The starting design was a 119-residue nanobody against a putative Fis-like DNA-binding protein from Gammaproteobacteria. It sat across a mostly helical surface, with help from framework residues along an adjoining target loop. All structures and changes in binding described here were predicted computationally, and none was confirmed by measurement.

Target: MNTAEALMADAPIELTSPITEPTPAASQNQSLRDCVEQAMSNYFKHLDGQSVSAVYDLVMAEVEAPMLEVVMKYTRHNQTKAAQVLGLNRGTLRKKLKQYGLL

Starting nanobody: QVQLVESGGGLVQAGGSLRLSCGASGTTHPIPEMGWYRQASGKQRELVASIITGYAPNYADSVKGRFTISRDNAKNTVYLQMNSLKPEDTAVYYCKAVVSAFGLLNVYWGQGTQVTVSS

Modelled complex:
């Protein structure tokens, strides 16, 4: 069963009975590292052994775009402040924003 | 459930053109990657072209300059324009989509569409 479509964090820890472990949860114990590892492991597991390229780009797009979105929102779309928060020069930030269609 | 449906395959003479389509349905989650693979009889399935959000399309060397991949995000549909077709392009062409959902990158494949290029 792969139905956790409406995944909402359950408050204090919901992962209950081993037979039913549902379903409705984002794991509150997962680190960011664990999430990346799990996503990539799942990706490779379901490739049926096919060769792939550009996995770096795929994973970076899934991580970097939302990071940029959050920081831009936090800084109220002030690119100078966003670059400072991210530790990037402004030209680099602007290039990445254009790359993901966030300008 | 996520389903990929390819269309546009067929028989064509060398030098001709075909346009493949693959529509993804059954999800509202992001699809960061869509692409095309092909498998000729007796050979391993190989990448033809792919599009990853935010990046330029990627092509196998054997098809660069002849094939063009494009994507309509509103329709979750990927296309492969195949020009200057050669007998060596004869294969079953499979659509691939990677759906980002529930903390996973979930890979889906279509059933395939036959492309046959006669000399």
């Amino acid at each position: 069963m792969n139905t956790a479509e409406a995944l909402m964090a359950d408050a204090p820890i919901e992962l209950t009975s081993p037979i039913t472990e549902p379903t409705p949860a984002a794991s509150q114990n997962q680190s960011l590292r664990d999430c990346v590892e799990q996503a990539m492991s799942n990706y490779f597991k379901h490739l049926d052994g096919q060769s792939v390229s550009a996995v770096y780009d795929l994973v970076m797009a899934e991580v970097e775009a939302p990071m940029l979105e959050v920081v831009m929102k936090y800084t109220r779309h002030n690119q100078t402040k966003a670059a400072q928060v991210l530790g990037l020069n402004r030209g680099t930030l602007r290039k990445k924003l254009k790359q993901y269609g966030l300008l | 459930q996520v389903q990929l449906v390819e269309s546009g395959g067929g028989l064509v003479q060398a030098g001709g053109s075909l346009r493949l389509s693959c529509g993804a349905s059954g999800t509202t989650h992001p699809i960061p990657e869509m692409g095309w693979y092909r498998q000729a009889s007796g050979k391993q399935r190989e990448l033809v072209a792919s599009i990853i959000t935010g990046y330029a399309p990627n092509y196998a060397d054997s098809v660069k300059g002849r094939f063009t991949i494009s994507r309509d995000n509103a329709k979750n549909t990927v296309y492969l324009q195949m020009n200057s077709l050669k007998p060596e392009d004869t294969a079953v062409y499979y659509c691939k989509a990677v759906v980002s959902a529930f903390g996973l990158l979930n890979v889906y494949w279509g059933q395939g569409t036959q492309v046959t290029v006669s000399s």

Numbering runs sequentially along each chain, without an antibody scheme. CDR3 lay over target Gln38 to Leu47, and CDR2 met target Ser53 to Leu58 and Gln99. Binder Pro32, in CDR1, rested on target Leu58 and Glu62. Every substitution below was made in the binder, starting from the current lead.

Trial 1 was p.Asn58Thr, at a CDR2 asparagine that hydrogen-bonded to target Ser53. The variant was predicted to engage the target about as strongly as the starting design, which stayed the current lead. Threonine only grazed Ser53, suggesting that the original bond contributed little.

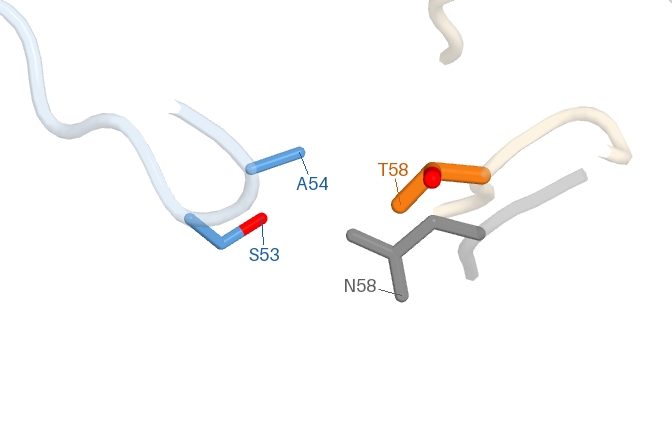
Binder p.Asn58Thr with target Ser53 and Ala54, showing the old side chain in gray, the new one in orange and target residues in blue. Dashes in these pictures mark polar contacts in a single prediction; the text goes by what most predictions agree on, which may be fewer bonds.

Trial 2 made two CDR3 substitutions, p.Lys96Ile/p.Gly103Tyr. The lysine had hydrogen-bonded to target Tyr43, while the glycine brushed target Cys35 and Ala39. Put simply, the pair left predicted binding much as before and was not kept. Ile96 skimmed target Leu47 and Tyr103 settled against Cys35, while binder Tyr55 traded its bond to target Gln99 for contact with Ala61. Gains and losses may have cancelled.

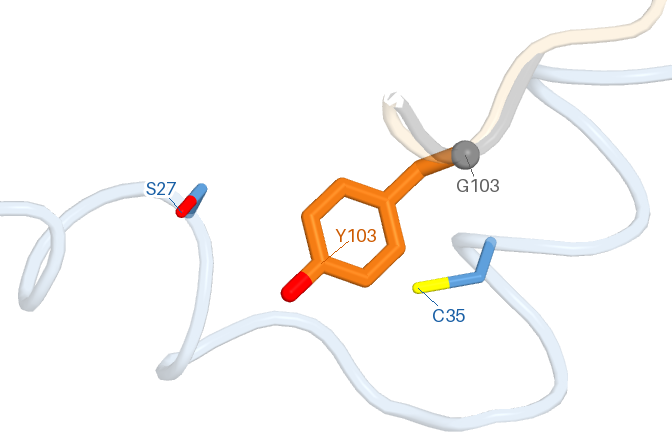
Binder p.Gly103Tyr with target Ser27 and Cys35.

Trial 3 combined p.Tyr55Val/p.Leu104Asn. The CDR2 tyrosine had lain against target Asp57 and bonded to Gln99, and the CDR3 leucine against target Gln38 and Asn42. The prediction was a regression from the current lead. No reliable pose emerged, and although either substitution could have cost packing, this trial could not separate them.

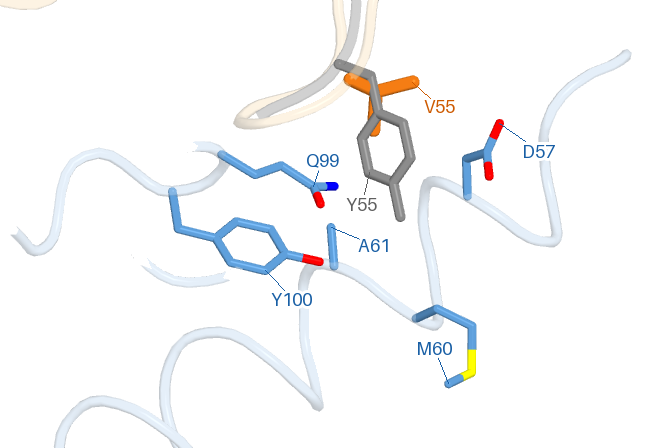
Binder p.Tyr55Val with target Asp57, Met60, Ala61, Gln99 and Tyr100.

Trial 4, p.Ile52Thr, replaced a CDR2 isoleucine nestled against target Ala54, Asp57 and Leu58. The variant was expected to bind about as well as the current lead and was set aside. Threonine kept only the Asp57 contact, while binder Tyr55 lost its Gln99 bond and leaned on target Ala61 and Tyr100. A smaller side chain seemed tolerable here.

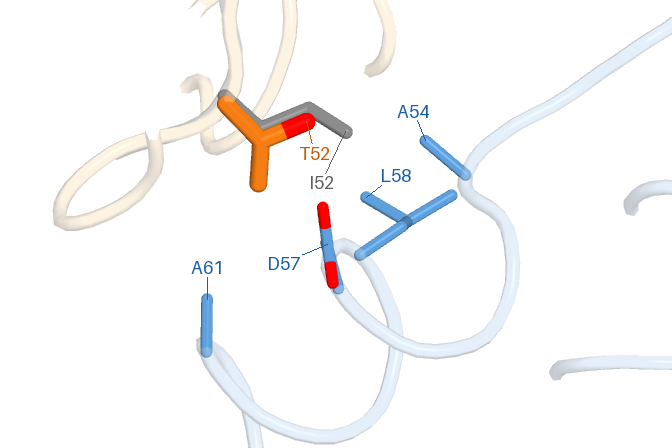
Binder p.Ile52Thr with target Ala54, Asp57, Leu58 and Ala61.

Trial 5, p.Ile52Tyr/p.Lys96Asn, changed that same isoleucine along with the lysine bonded to target Tyr43. The predicted grip loosened. The variant could not be placed with confidence. Crowding by the large ring at 52 seemed plausible, since losing Lys96 had been tolerated before, but neither substitution was tested alone.

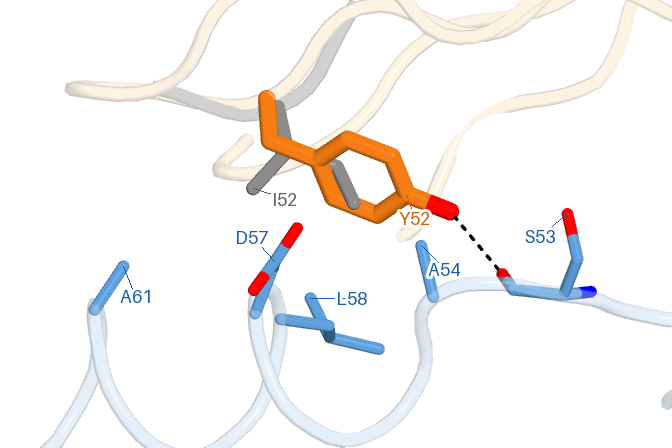
Binder p.Ile52Tyr with target Ser53, Ala54, Asp57, Leu58 and Ala61.

Trial 6, p.Lys96Trp, again removed the lysine's hydrogen bond to target Tyr43. Computationally, it bound comparably to the current lead and was not retained. Tryptophan rested on target Leu47, and binder Val107 gained a backbone hydrogen bond to target His46. Binder Tyr55 again exchanged Gln99 for Ala61. The lysine's bond appeared replaceable.

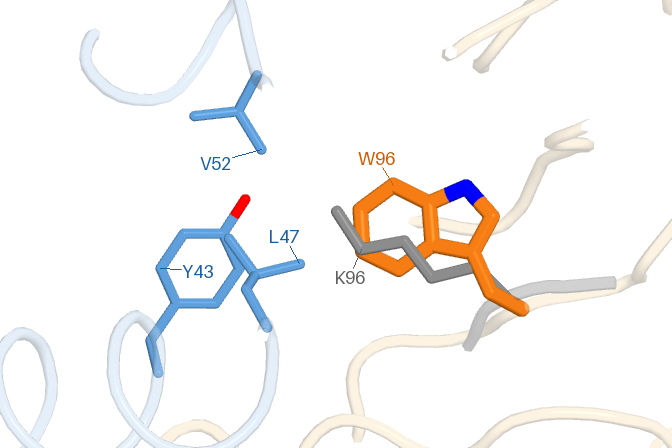
Binder p.Lys96Trp with target Tyr43, Leu47 and Val52.

Trial 7 was p.Glu33Phe/p.Ser100Asp. The CDR1 glutamate had hardly touched target Tyr43 and Leu58, and the CDR3 serine had hydrogen-bonded to target Glu62. The variant was modelled as engaging the target about as strongly as the current lead, which stood. Phe33 merely brushed Leu58, and Asp100 put a negative charge beside Glu62. Binder Tyr37, Arg45 and Asn58 also lost contacts with the target loop. These changes looked unfavorable and did not explain the even result.

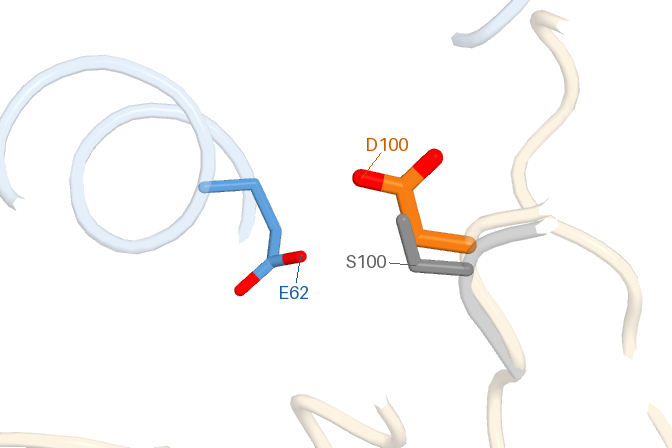
Binder p.Ser100Asp with target Glu62.

Trial 8, p.Tyr55Phe, removed the hydroxyl from the ring that met target Asp57 and Gln99. Predicted binding stayed about as tight as before, so tyrosine remained. Phenylalanine lay against target Asp57, Ala61, Gln99 and Tyr100, suggesting that ring packing could stand in for the hydrogen bond.

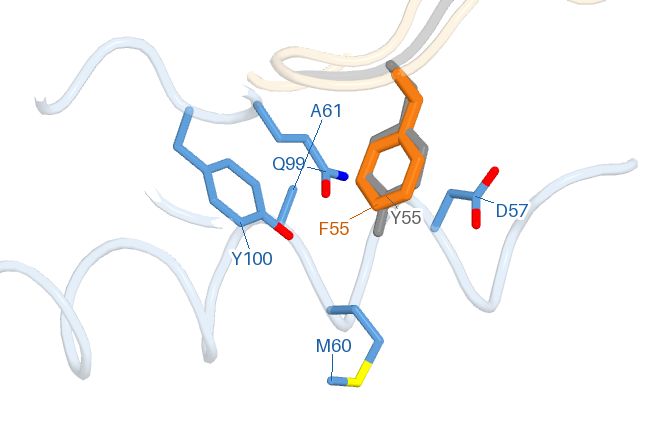
Binder p.Tyr55Phe with target Asp57, Met60, Ala61, Gln99 and Tyr100.

Trial 9, p.Leu104Ile, reshaped the side chain resting on target Gln38 and Asn42. This registered as a predicted step back from the current lead. There was no dependable pose to inspect. Isoleucine is similarly hydrophobic but branches nearer the backbone, so leucine's shape probably mattered.

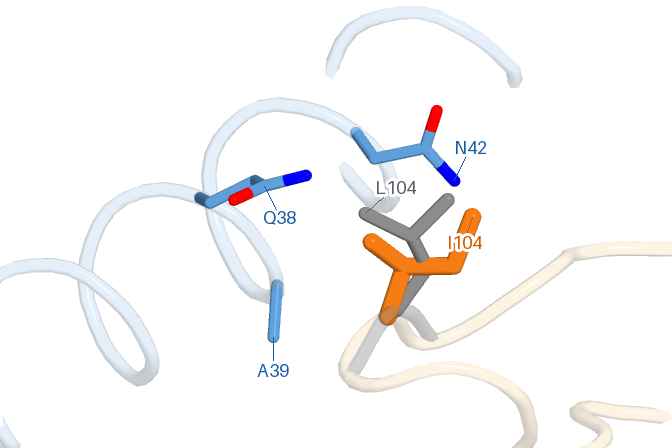
Binder p.Leu104Ile with target Gln38, Ala39 and Asn42.

Trial 10 tested p.Tyr55Val alone, removing the tyrosine beside target Asp57 and Gln99. The variant was expected to bind less avidly than the current lead. Its placement was uncertain, but the contrast with phenylalanine suggested that valine was too short to cover this patch. This substitution could have accounted for the loss in trial 3.

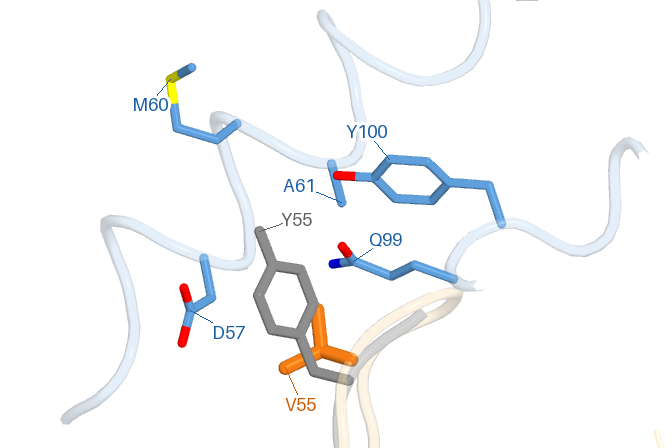
Binder p.Tyr55Val with target Asp57, Met60, Ala61, Gln99 and Tyr100.

Trial 11, p.Asn58Ser, revisited the asparagine bonded to target Ser53. The modelled grip neither tightened nor loosened, and the current lead was unchanged. Serine scarcely reached Ser53, and binder Tyr55 lost its bond to target Gln99. As with threonine, a short polar residue seemed to add nothing.

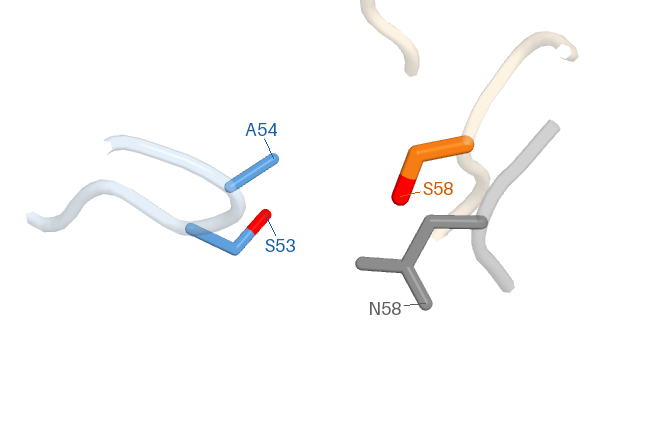
Binder p.Asn58Ser with target Ser53 and Ala54.

Trial 12, p.Tyr55Trp, enlarged the ring that contacted target Asp57 and Gln99. Computationally, this binder compared favorably and became the current lead. Tryptophan packed against target Asp57 and Met60 and hydrogen-bonded to the Asp57 backbone and to target Tyr100, although binder Trp109 lost contact with target Gln50. The indole probably helped by offering both a broader surface and a hydrogen-bond donor.

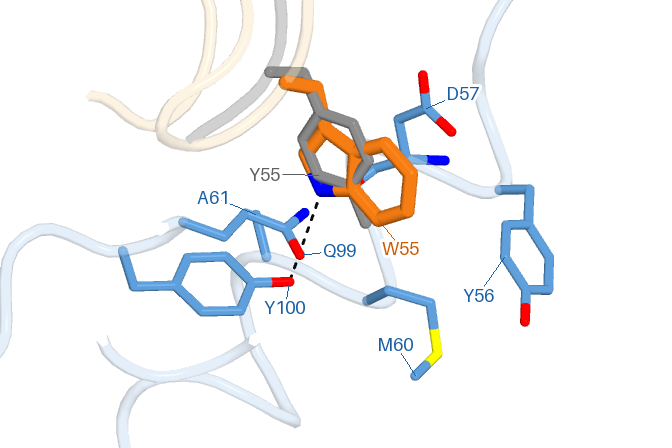
Binder p.Tyr55Trp with target Tyr56, Asp57, Met60, Ala61, Gln99 and Tyr100.

Trial 13, p.Leu105Asn, replaced a CDR3 leucine seated among target Ala39, Tyr43 and Leu58. The variant was predicted to engage the target far less strongly than the current lead. No trustworthy pose was found. A polar amide would be a poor match for this hydrophobic patch, which suggested that the leucine was an anchor.

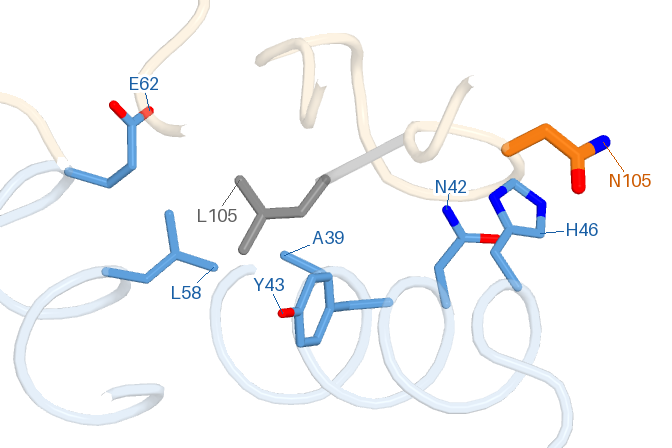
Binder p.Leu105Asn, overlaid on the earlier design's pose, with target Ala39, Asn42, Tyr43, His46, Leu58 and Glu62.

Trial 14, p.Gly54Leu/p.Leu105Ser, changed that leucine together with a CDR2 glycine whose backbone bonded to target Gln99. The pair made the binder stick far less tightly in the prediction, and its position was unresolved. Another polar residue at 105 could have been enough to explain this, so the effect of Leu54 remained unknown.

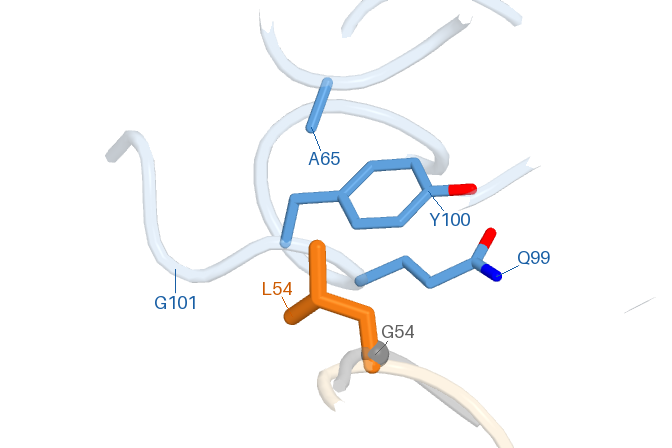
Binder p.Gly54Leu, overlaid on the earlier design's pose, with target Ala65, Gln99, Tyr100 and Gly101.

Trial 15, p.Ser100Arg, replaced the serine bonded to target Glu62. The computed result was a regression from the current lead, with no convincing pose. Opposite charges did not guarantee a gain. Since the smaller aspartate had been tolerated in a pair, arginine's bulk was a likelier problem than its charge.

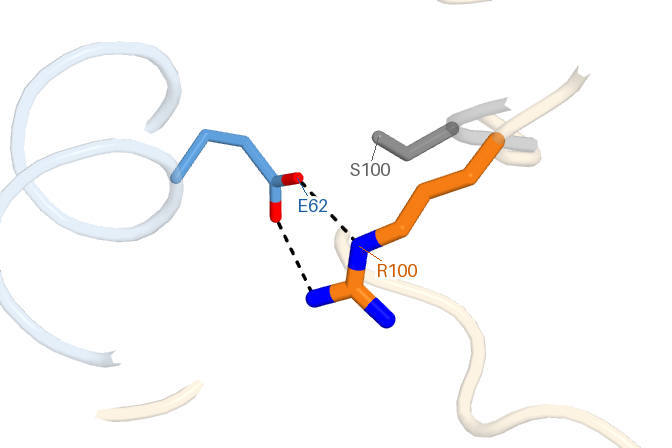
Binder p.Ser100Arg with target Glu62.

Trial 16 was p.Phe102Tyr/p.Val107His, both in CDR3. The phenylalanine had no consistent target contact, while the valine in the current lead touched target Tyr43 and His46. The variant was expected to bind more avidly, and both substitutions were carried forward. His107 packed against target Tyr43, His46 and Leu47 and bonded to the Tyr43 backbone, whereas Tyr102 still made no lasting contact. Binder Tyr37 and Trp109 picked up target Gln50, and binder Lys96 lost its Tyr43 bond. Histidine's polar ring offered a plausible explanation, but was not tested alone.

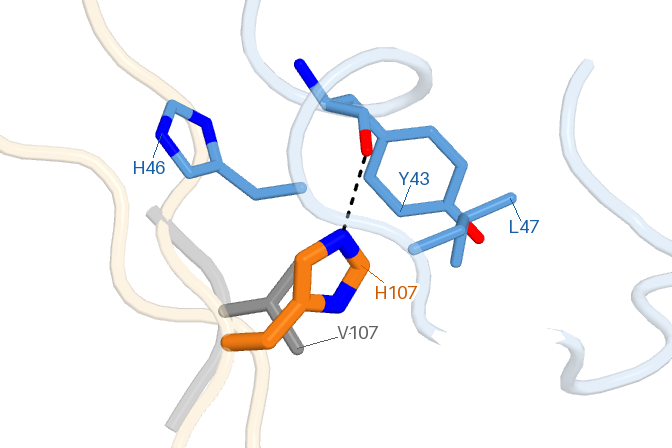
Binder p.Val107His with target Tyr43, His46 and Leu47.

Trial 17, p.Ile52Val, shortened the residue touching target Ala54, Asp57 and Leu58. The predicted grip tightened, making this the current lead. Valine kept Asp57 and Leu58 but gave up Ala54, so added contact did not explain the gain. It may have eased the fit while preserving the Leu58 packing that threonine had lost, though threonine was tried in an earlier background.

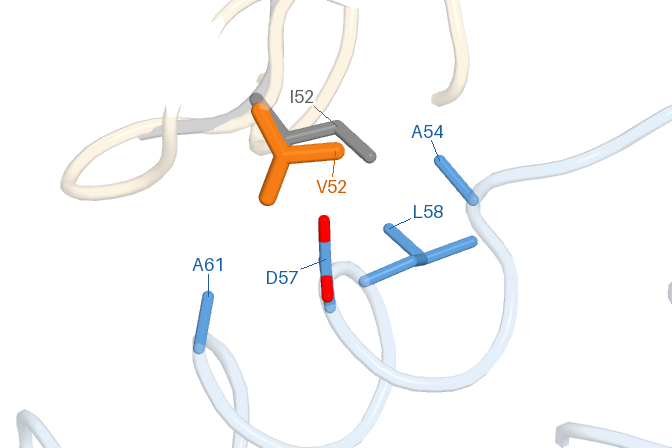
Binder p.Ile52Val with target Ala54, Asp57, Leu58 and Ala61.

Trial 18 was p.Pro30Lys/p.Asn58Arg. The CDR1 proline had just grazed target Glu62, and the asparagine had bonded to target Ser53. Computationally, the variant bound better than the current lead, and both substitutions were kept. Lys30 made no persistent contact. Arg58 lay along target Ser53 and Ala54, bonded to the Ser53 backbone and formed a salt bridge with target Asp57. Its reach and charge, which threonine and serine lacked, may have helped, though a contribution from Lys30 could not be excluded.

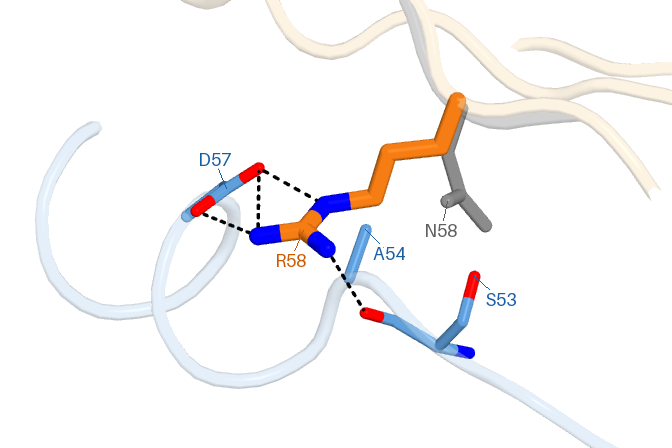
Binder p.Asn58Arg with target Ser53, Ala54 and Asp57, with the old binder overlaid on the new pose.

The best design therefore carried p.Pro30Lys/p.Ile52Val/p.Tyr55Trp/p.Asn58Arg/p.Phe102Tyr/p.Val107His. It had a confidently modelled interface and was predicted to bind far better than the start.

Final nanobody: QVQLVESGGGLVQAGGSLRLSCGASGTTHKIPEMGWYRQASGKQRELVASIVTGWAPRYADSVKGRFTISRDNAKNTVYLQMNSLKPEDTAVYYCKAVVSAYGLLNHYWGQGTQVTVSS

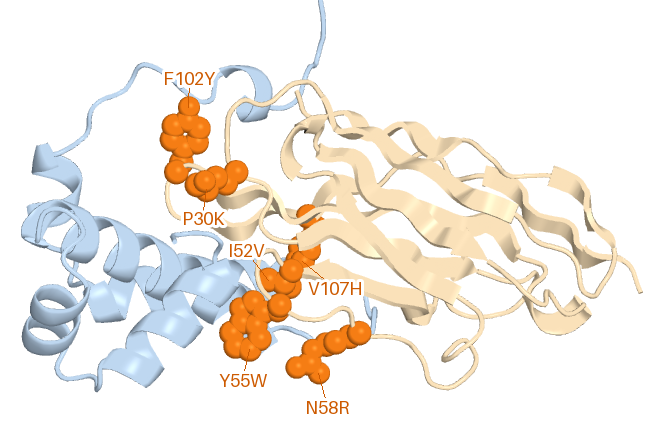
The final complex, with the target in pale blue, the binder in pale orange and side chains differing from the start as orange spheres.

For this target, the predictions favored hydrophobic packing around target Ala39, Tyr43 and Leu58, centered on binder Leu105 and supported by Val98 and Pro32, with Leu104 beside target Asn42. In CDR2 they favored a compact valine at 52 and a large aromatic at 55, ideally tryptophan reaching target Asp57, Met60 and Tyr100. Binder Arg58 facing target Asp57 and binder His107 facing target Tyr43, His46 and Leu47 also looked suitable, though each arrived with a second substitution. Binder Ser100 retained its bond to target Glu62, and position 96 appeared fairly permissive. The predictions argued against polar residues at binder position 105, isoleucine at 104, valine at 55, arginine at 100 and, less certainly, a bulky ring at 52.